Interviewer: The target is an SHS2 domain-containing protein from Streptomyces.

Target sequence: MTYAVADLGGGTTEVSVVADGVVQMTGYAGGGEASVGEFTPAQARELATALVRAADEAENLAPSEPVSVKAQDLRRGDVRDGDRSMTVDRVKVDEAISTAHVTWKSDAGRTWTQSYAMDTDIRLRRRGPQAAG

Starting antibody Fv: VH: QVQLVQSGAEVKKPGSSVKVSCKSSGGNFKKSLISWVRQAPGQGLDWMGGINVLYGKTAYAQKFQGRVTISADIFSNTAYMELNSLTSEDTAVYFCAREDLGLIDPYTIVWGQGTTVTVSS VL: QSALTQPPAVSGTPGQRVTISCSGSDSNDDILDVNWYQQFPGTAPKLLIYSNSRRPSVVPDRFSGSKSGTSASLAISGLQSEDEAEYYCAAIDVSKSEQVFGGGTQLTVL

Folding the sequences together gives this model.
């Protein structure tokens, strides 16, 4: 399957899986192929993370240094540092079994809940507002 | 791929105990939650308790508190459920289930095949 | 006695859409998202829906879940004879450190 994104200059970038676990990215500049890059799945994920960060910076969202927070210390509005934007919607800590249940929300507003060991380090792009006491 | 294989069927007398094992293969057993769920004949699913294997921390359903002990052995990748003071009401199929901690997407849960425990005089 | 209430039975004919409800307590922020399980006689439960509405890739897209307030629903469209099974909703009650199952719903395909 090929994924395509239009750029500002009227060109396109295509992304596809080619044989043997290789992700190919091809840039087109109007009249033909301009460049080709091939990435392992790990490199492709690293690139996705960089693109998300650059997009945030271009929108003038404060690009603070990433901060690591224990899962038990997450709060609503925390934004995970990763290959897609995920914001904490709710955290419920079950201290009896040392587990944090974190509800994430995508930019599209869909939510899901994941369970973490309470002291799992979660890398954040930015912190949400502190809750009123 | 994660798989759970439970110990074989058991027939027990009232007043005795049973210890069911749940051997896990694949994935990282240490970073998992293991639940025990039973189902009496013709009845629904009844959660008994669970363990956060990473920390050895357990929680038990109130109705089983004091009779059930759940444990895990990270060296053999095996979880255990021991139920004491058995009565005929404990006749059921006992399932273990494993979910892994820290997965982003997709969520997975894997169930064992079940262990039938029959308590009769 | 379950904190999650399901109808004991539903039925439909092939091709129909059926829904199974799961009603929780009204009260709390401590009941997490609803999962749905399918169980055939003599087998272990199988995950159909997690986090109220998300579907594992191996589950057909005619199964869907939703949640509104304290009520969750499993919908099965394009009903097939192999869908005849028992269905359970489940959620975690963090205040009690317990998983809670609904009483189960027997689906009969007529």
């Amino acid at each position: 399957m090929t994924y395509a994104v239009a750029d500002l200059g009227g060109g396109t970038t295509e992304v596809s899986v080619v044989a043997d676990g290789v992700v190919q990215m091809t840039g087109y500049a109007g009249g033909g192929e301009a460049s080709v890059g091939e990435f392992t799945p790990a490199q492709a994920r690293e690139l996705a993370t960089a693109l998300v960060r650059a997009a945030d910076e271009a929108e003038n969202l404060a690009p603070s240094e990433p901060v690591s927070v224990k899962a038990q210390d997450l709060r609503r509005g925390d934004v995970r540092d990763g290959d897609r934007s995920m914001t904490v919607d709710r955290v419920k800590v079950d201290e009896a079994i040392s587990t944090a249940h974190v509800t994430w929300k995508s930019d599209a507003g869909r939510t899901w809940t994941q369970s973490y060991a309470m002291d799992t380090d979660i890398r954040l792009r930015r912190r949400g507002p502190q809750a009123a006491g | 791929q994660v798989q759970l294989v439970q110990s074989g069927a058991e027939v027990k007398k009232p007043g005795s105990s049973v210890k069911v094992s749940c051997k896990s293969s694949g994935g990282n057993f240490k970073k998992s939650l293991i639940s025990w769920v039973r189902q009496a004949p013709g009845q629904g699913l009844d959660w008994m308790g669970g363990i956060n294997v990473l920390y050895g921390k357990t929680a038990y359903a109130q109705k089983f508190q004091g009779r059930v002990t759940i444990s895990a052995d990270i060296f053999s990748n095996t979880a255990y459920m021991e139920l004491n003071s058995l009565t005929s009401e404990d006749t059921a199929v006992y399932f273990c289930a494993r979910e892994d901690l820290g997965l982003i997407d997709p969520y997975t849960i894997v169930w064992g095949q079940g262990t039938t425990v029959t308590v009769s005089s | 006695q379950s904190a999650l209430t399901q109808p004991p039975a539903v039925s439909g004919t092939p091709g129909q859409r059926v829904t199974i409800s799961c009603s929780g307590s009204d009260s709390n922020d401590d009941i997490l998202d609803v999962n749905w399980y399918q169980q055939f006689p003599g087998t272990a439960p199988k995950l159909l829906i997690y986090s109220n509405s998300r579907r594992p890739s191996v589950v057909p897209d005619r199964f869907s879940g939703s949640k509104s307030g304290t009520s969750a629903s499993l919908a099965i469209s394009g009903l097939q004879s192999e869908d005849e099974a028992e269905y359970y909703c489940a959620a975690i009650d963090v205040s009690k450190s317990e998983q809670v199952f609904g009483g189960g719903t027997q689906l009969t395909v007529l």

Designer: Every structure and every effect on binding discussed here is computed by a model, not measured.

Interviewer: The first mutant is L:R54F, numbering sequentially along each chain, with H: and L: marking the antibody's heavy and light chains and target residues left unprefixed. What happens?

Designer: L:R54, in CDR-L2, rests against target W112 and holds its positive charge close to R110. The substitution is predicted to improve binding, and this mutant becomes the running best. Phenylalanine lies against R110, T111 and W112, and neighbouring L:S53 gains hydrogen bonds to R110. Removing charge repulsion while supplying a ring for packing is the likely benefit. CDR-H3 contacts also shift: H:L103 meets Q114, while H:I104 loses its backbone bond to Q114 and H:D105 its salt bridge with R84.

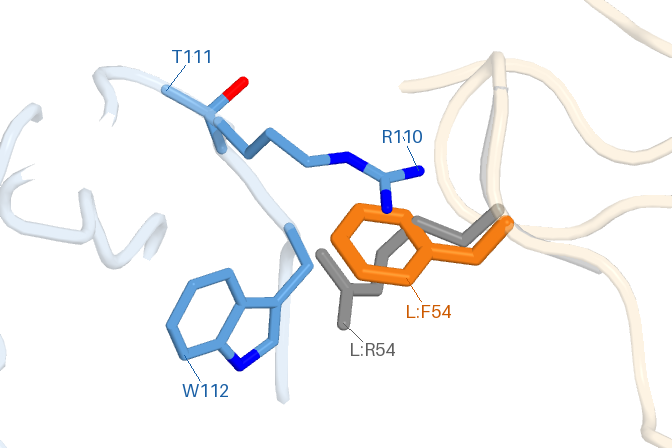
L:R54F with target R110, T111 and W112, showing the old side chain in gray, the new one in orange and target residues in blue. Each close-up shows one of several predicted models, with close polar atoms joined by dashes; a bond that most other predictions lack is treated as absent in the text.

Interviewer: What about H:P106S, in CDR-H3?

Designer: The proline has no lasting contact with the target. Predicted affinity stays about the same, so the substitution is not kept. Serine makes a backbone hydrogen bond to Q114, H:E99 bonds to S115, the H:L103 backbone bonds to Y116, and H:I104 reaches M86, while H:L103 leaves Q114. These contacts do not explain the lack of a gain.

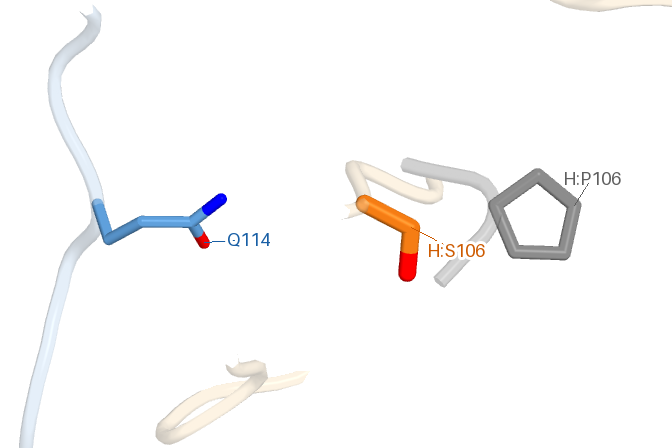
H:P106S beside target Q114.

Interviewer: How do H:K57V and L:D29Y fare together?

Designer: H:K57, in CDR-H2, leans on target I97. L:D29, in CDR-L1, forms salt bridges with R90 and K92, and its backbone bonds to R90. The pair is expected to reduce affinity greatly, and neither is retained. Valine still meets I97, but tyrosine only grazes R90 and K92. Losing an acid beside two basic residues is a plausible cause, though this mutant cannot separate the two substitutions.

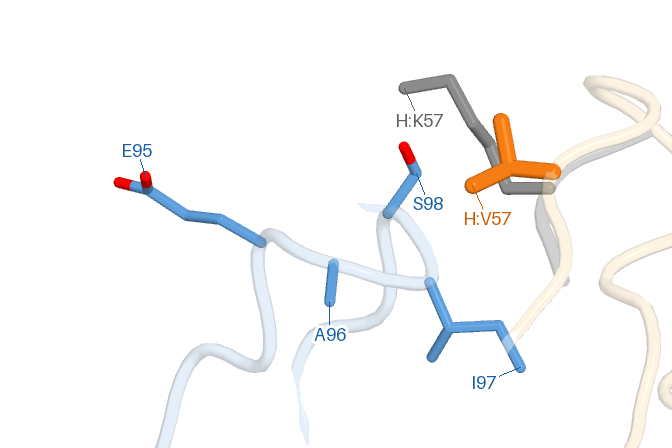
H:K57V with target E95, A96, I97 and S98.

Interviewer: What does H:Y55V do?

Designer: This CDR-H2 tyrosine lies across target S98, A117 and D119 and hydrogen-bonds to D119. The mutant is predicted to bind about as well as the running best, which stays as it is. Valine merely brushes S98, and the bond from H:N52 to T99 and one from L:S53 to R110 disappear. The tyrosine's contacts apparently contribute less than their appearance suggests.

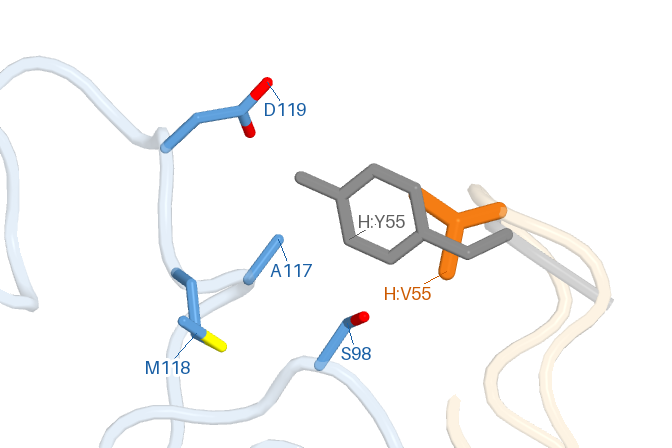
H:Y55V with target S98, A117, M118 and D119.

Interviewer: And L:S51K, in CDR-L2?

Designer: The serine sits against target W112 and hydrogen-bonds to the backbone of T113. Predicted affinity falls, so serine stays. Lysine preserves both interactions, and some contacts are gained elsewhere, but L:L32 and L:V94 stop packing against K92. A long, positive side chain may suit this fairly basic surface poorly, although its own contacts give no clear explanation.

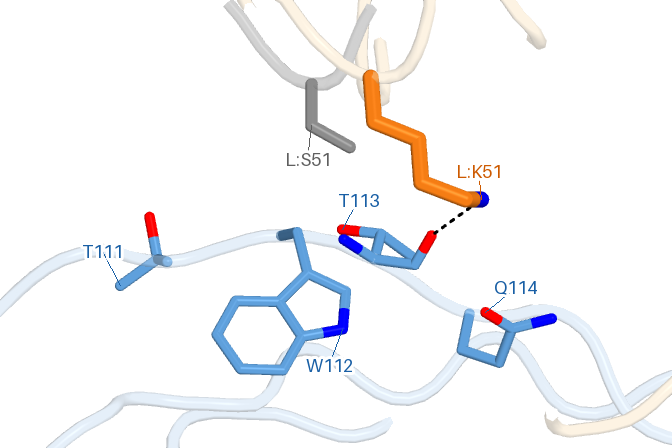
L:S51K with target T111, W112, T113 and Q114.

Interviewer: What is the effect of L:D30G?

Designer: L:D30, in CDR-L1, forms a salt bridge with target K92. Replacing it is predicted to impair binding, and the aspartate is retained. Glycine makes no persistent contact, and the rest of the interface is unchanged. That points to the lost charge pair, though glycine may also loosen the loop.

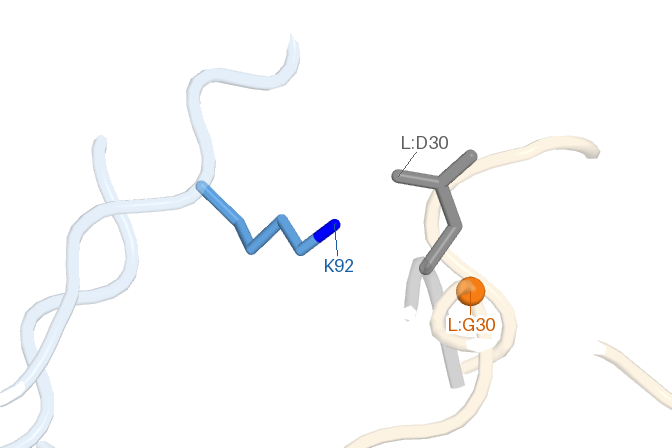
L:D30G beside target K92.

Interviewer: How does H:N52Y turn out?

Designer: This CDR-H2 asparagine hydrogen-bonds to the backbone of target I97 and S98, bonds to T99 and nestles against I97. By the model, the mutant is far less likely to bind, and it is set aside. The antibody cannot be placed reliably, so there are no new contacts to describe. A bulky ring probably cannot reproduce the bonds of a compact amide, which can both donate and accept them.

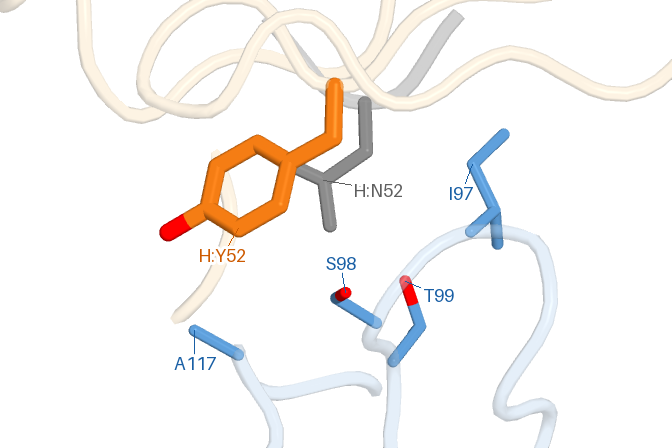
H:N52Y with target I97, S98, T99 and A117.

Interviewer: What if H:N52Y comes with L:I92Q?

Designer: H:N52 has that same network in the running best, while L:I92, in CDR-L3, only skims target H101. This mutant is also predicted to bind far worse, and both substitutions are dropped. Again the binding arrangement is uncertain. H:N52Y alone is enough for a large loss, so we learn only that L:I92Q does not rescue it.

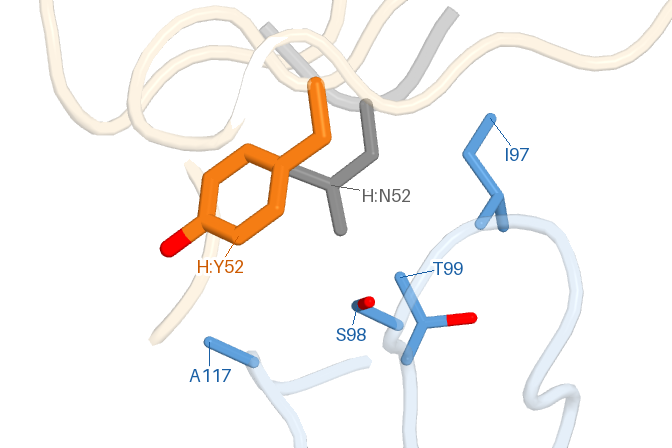
H:N52Y in the double mutant, with target I97, S98, T99 and A117.

Interviewer: What comes of pairing H:L101A with L:D33S?

Designer: H:L101, in CDR-H3, covers target S115, Y116 and A117. L:D33, in CDR-L1, makes a salt bridge with R90 and a hydrogen bond to T113. Predicted affinity falls sharply, leaving the running best unchanged. The model finds no dependable placement for this mutant. Reduced nonpolar packing, a missing charge pair or both could be responsible.

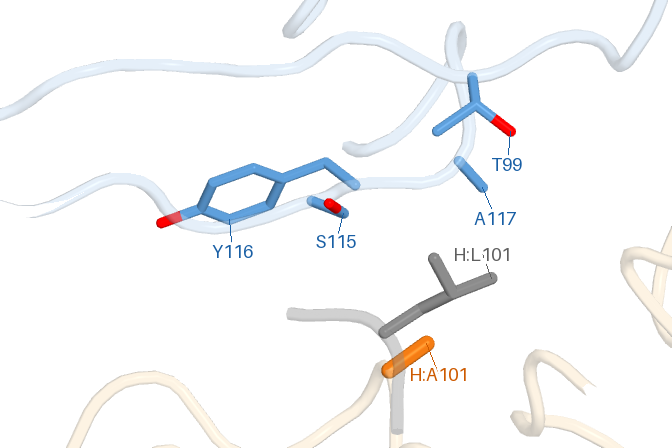
H:L101A laid onto the earlier design's pose, with target T99, S115, Y116 and A117.

Interviewer: What about H:K57T on its own?

Designer: The lysine's contact is with target I97. Threonine is expected to leave affinity essentially unchanged and is not adopted. It touches I97 and S98 and hydrogen-bonds to both, at the backbone in the case of I97. H:L33 and H:A59 also meet I97, yet the added contacts bring no evident benefit. This tolerance hints that L:D29Y is the costlier partner of H:K57V, although valine lacks threonine's hydroxyl and may behave differently.

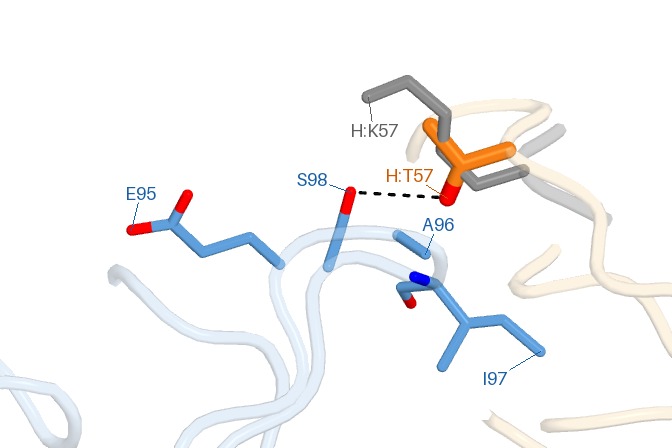
H:K57T with target E95, A96, I97 and S98.

Interviewer: How does H:L101M with H:Y107F compare?

Designer: Both are in CDR-H3, where the leucine rests on target S115, Y116 and A117 and the tyrosine makes no consistent target contact. Together they are expected to enhance affinity, and both join L:R54F in the running best. Methionine covers the same residues, and phenylalanine likewise has no stable target partner. H:E99 gains a hydrogen bond to S115, and H:L103 trades Q114 for R80. Flexible methionine may fit the strand better, or phenylalanine may adjust the loop, but neither can take the credit alone.

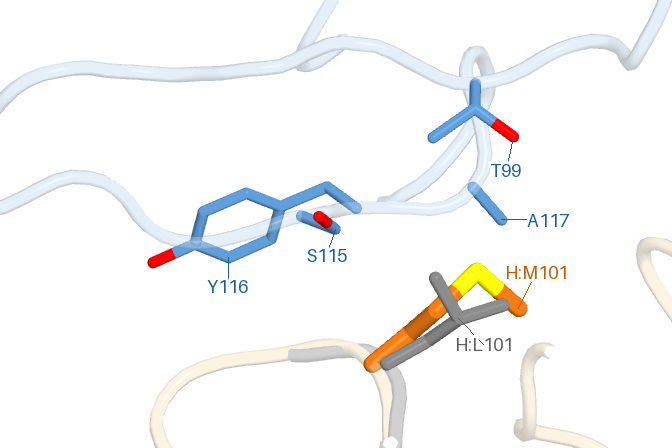
H:L101M with target T99, S115, Y116 and A117.

Interviewer: What happens with H:N52A?

Designer: The asparagine still bonds to target T99 and the backbone of I97 and S98. Alanine is predicted to impair binding severely, so it is rejected. It keeps contact with I97 but makes none of those hydrogen bonds. Since both a small and a large replacement fare badly, the amide's bonding probably matters beyond size alone.

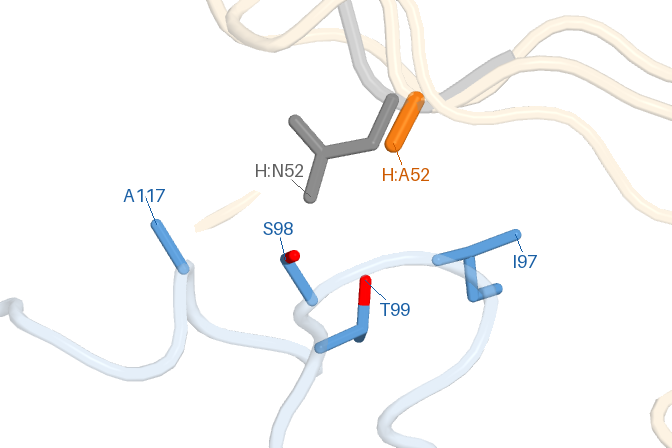
H:N52A with target I97, S98, T99 and A117.

Interviewer: And H:P106S on the present running best?

Designer: The proline again lacks a lasting target contact. This time predicted affinity rises, and the serine is carried forward. Its backbone bonds to Q114, the H:L103 backbone bonds to Y116, and H:I104 takes over packing against R80 and M86 from H:L103. Removing proline frees a backbone NH and relaxes the loop's geometry. Similar bonds appear in the earlier, neutral H:P106S mutant, however, so the benefit seems to depend on H:L101M, H:Y107F or both.

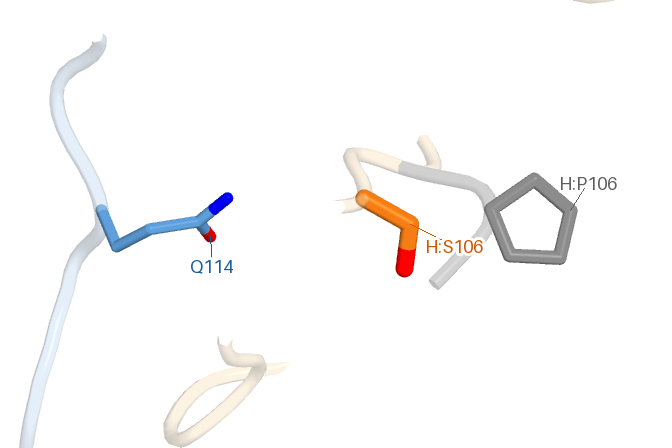
H:P106S with target Q114.

Interviewer: What does H:G102R do in the same loop?

Designer: The glycine pairs with target S115 through a hydrogen bond between their backbones. The mutant is predicted to bind much worse, so glycine remains. Arginine loses that bond and hardly reaches Y116. H:L103 now touches Y116 but loses its backbone bond there, and H:I104 leaves R80 and M86. A new salt bridge from H:D105 to R80 does not compensate. Close approach to the strand probably leaves little room for a large side chain.

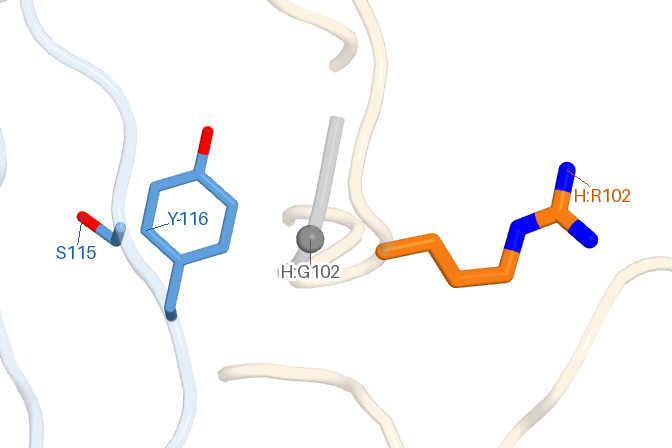
H:G102R with target S115 and Y116.

Interviewer: Which design comes out best overall?

Designer: The one carrying L:R54F, H:L101M, H:Y107F and H:P106S. It is predicted to bind far better than the starting antibody, and its interface is modelled with confidence.

Final sequences: VH: QVQLVQSGAEVKKPGSSVKVSCKSSGGNFKKSLISWVRQAPGQGLDWMGGINVLYGKTAYAQKFQGRVTISADIFSNTAYMELNSLTSEDTAVYFCAREDMGLIDSFTIVWGQGTTVTVSS VL: QSALTQPPAVSGTPGQRVTISCSGSDSNDDILDVNWYQQFPGTAPKLLIYSNSFRPSVVPDRFSGSKSGTSASLAISGLQSEDEAEYYCAAIDVSKSEQVFGGGTQLTVL

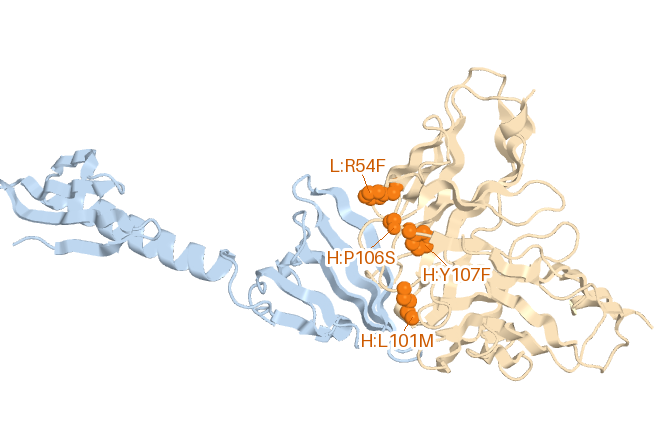
The whole final complex, with the target in pale blue, the antibody in pale orange and side chains that differ from the start as orange spheres.

Interviewer: What does this target want from a binder?

Designer: The predictions favor a CDR-H3 that hydrogen-bonds through its backbone along the target strand from W112 to Y116. That means glycine at H:102, with serine at H:106 in the company of methionine at H:101 and phenylalanine at H:107. They also favor asparagine at H:52 to hold the stretch from I97 to T99.

On the light chain, they favor an uncharged aromatic ring at L:54 beside R110 and W112, a small serine at L:51, and acids facing R90 and K92. The evidence for an acid is clearest at L:D30, since L:D29 and L:D33 change only in double mutants.

H:55 tolerates valine and H:57 threonine, so not every visible contact carries weight. By the model, the things to avoid are replacing H:N52, putting bulk at H:102, stripping acids from CDR-L1, and placing positive charge at L:51 or L:54.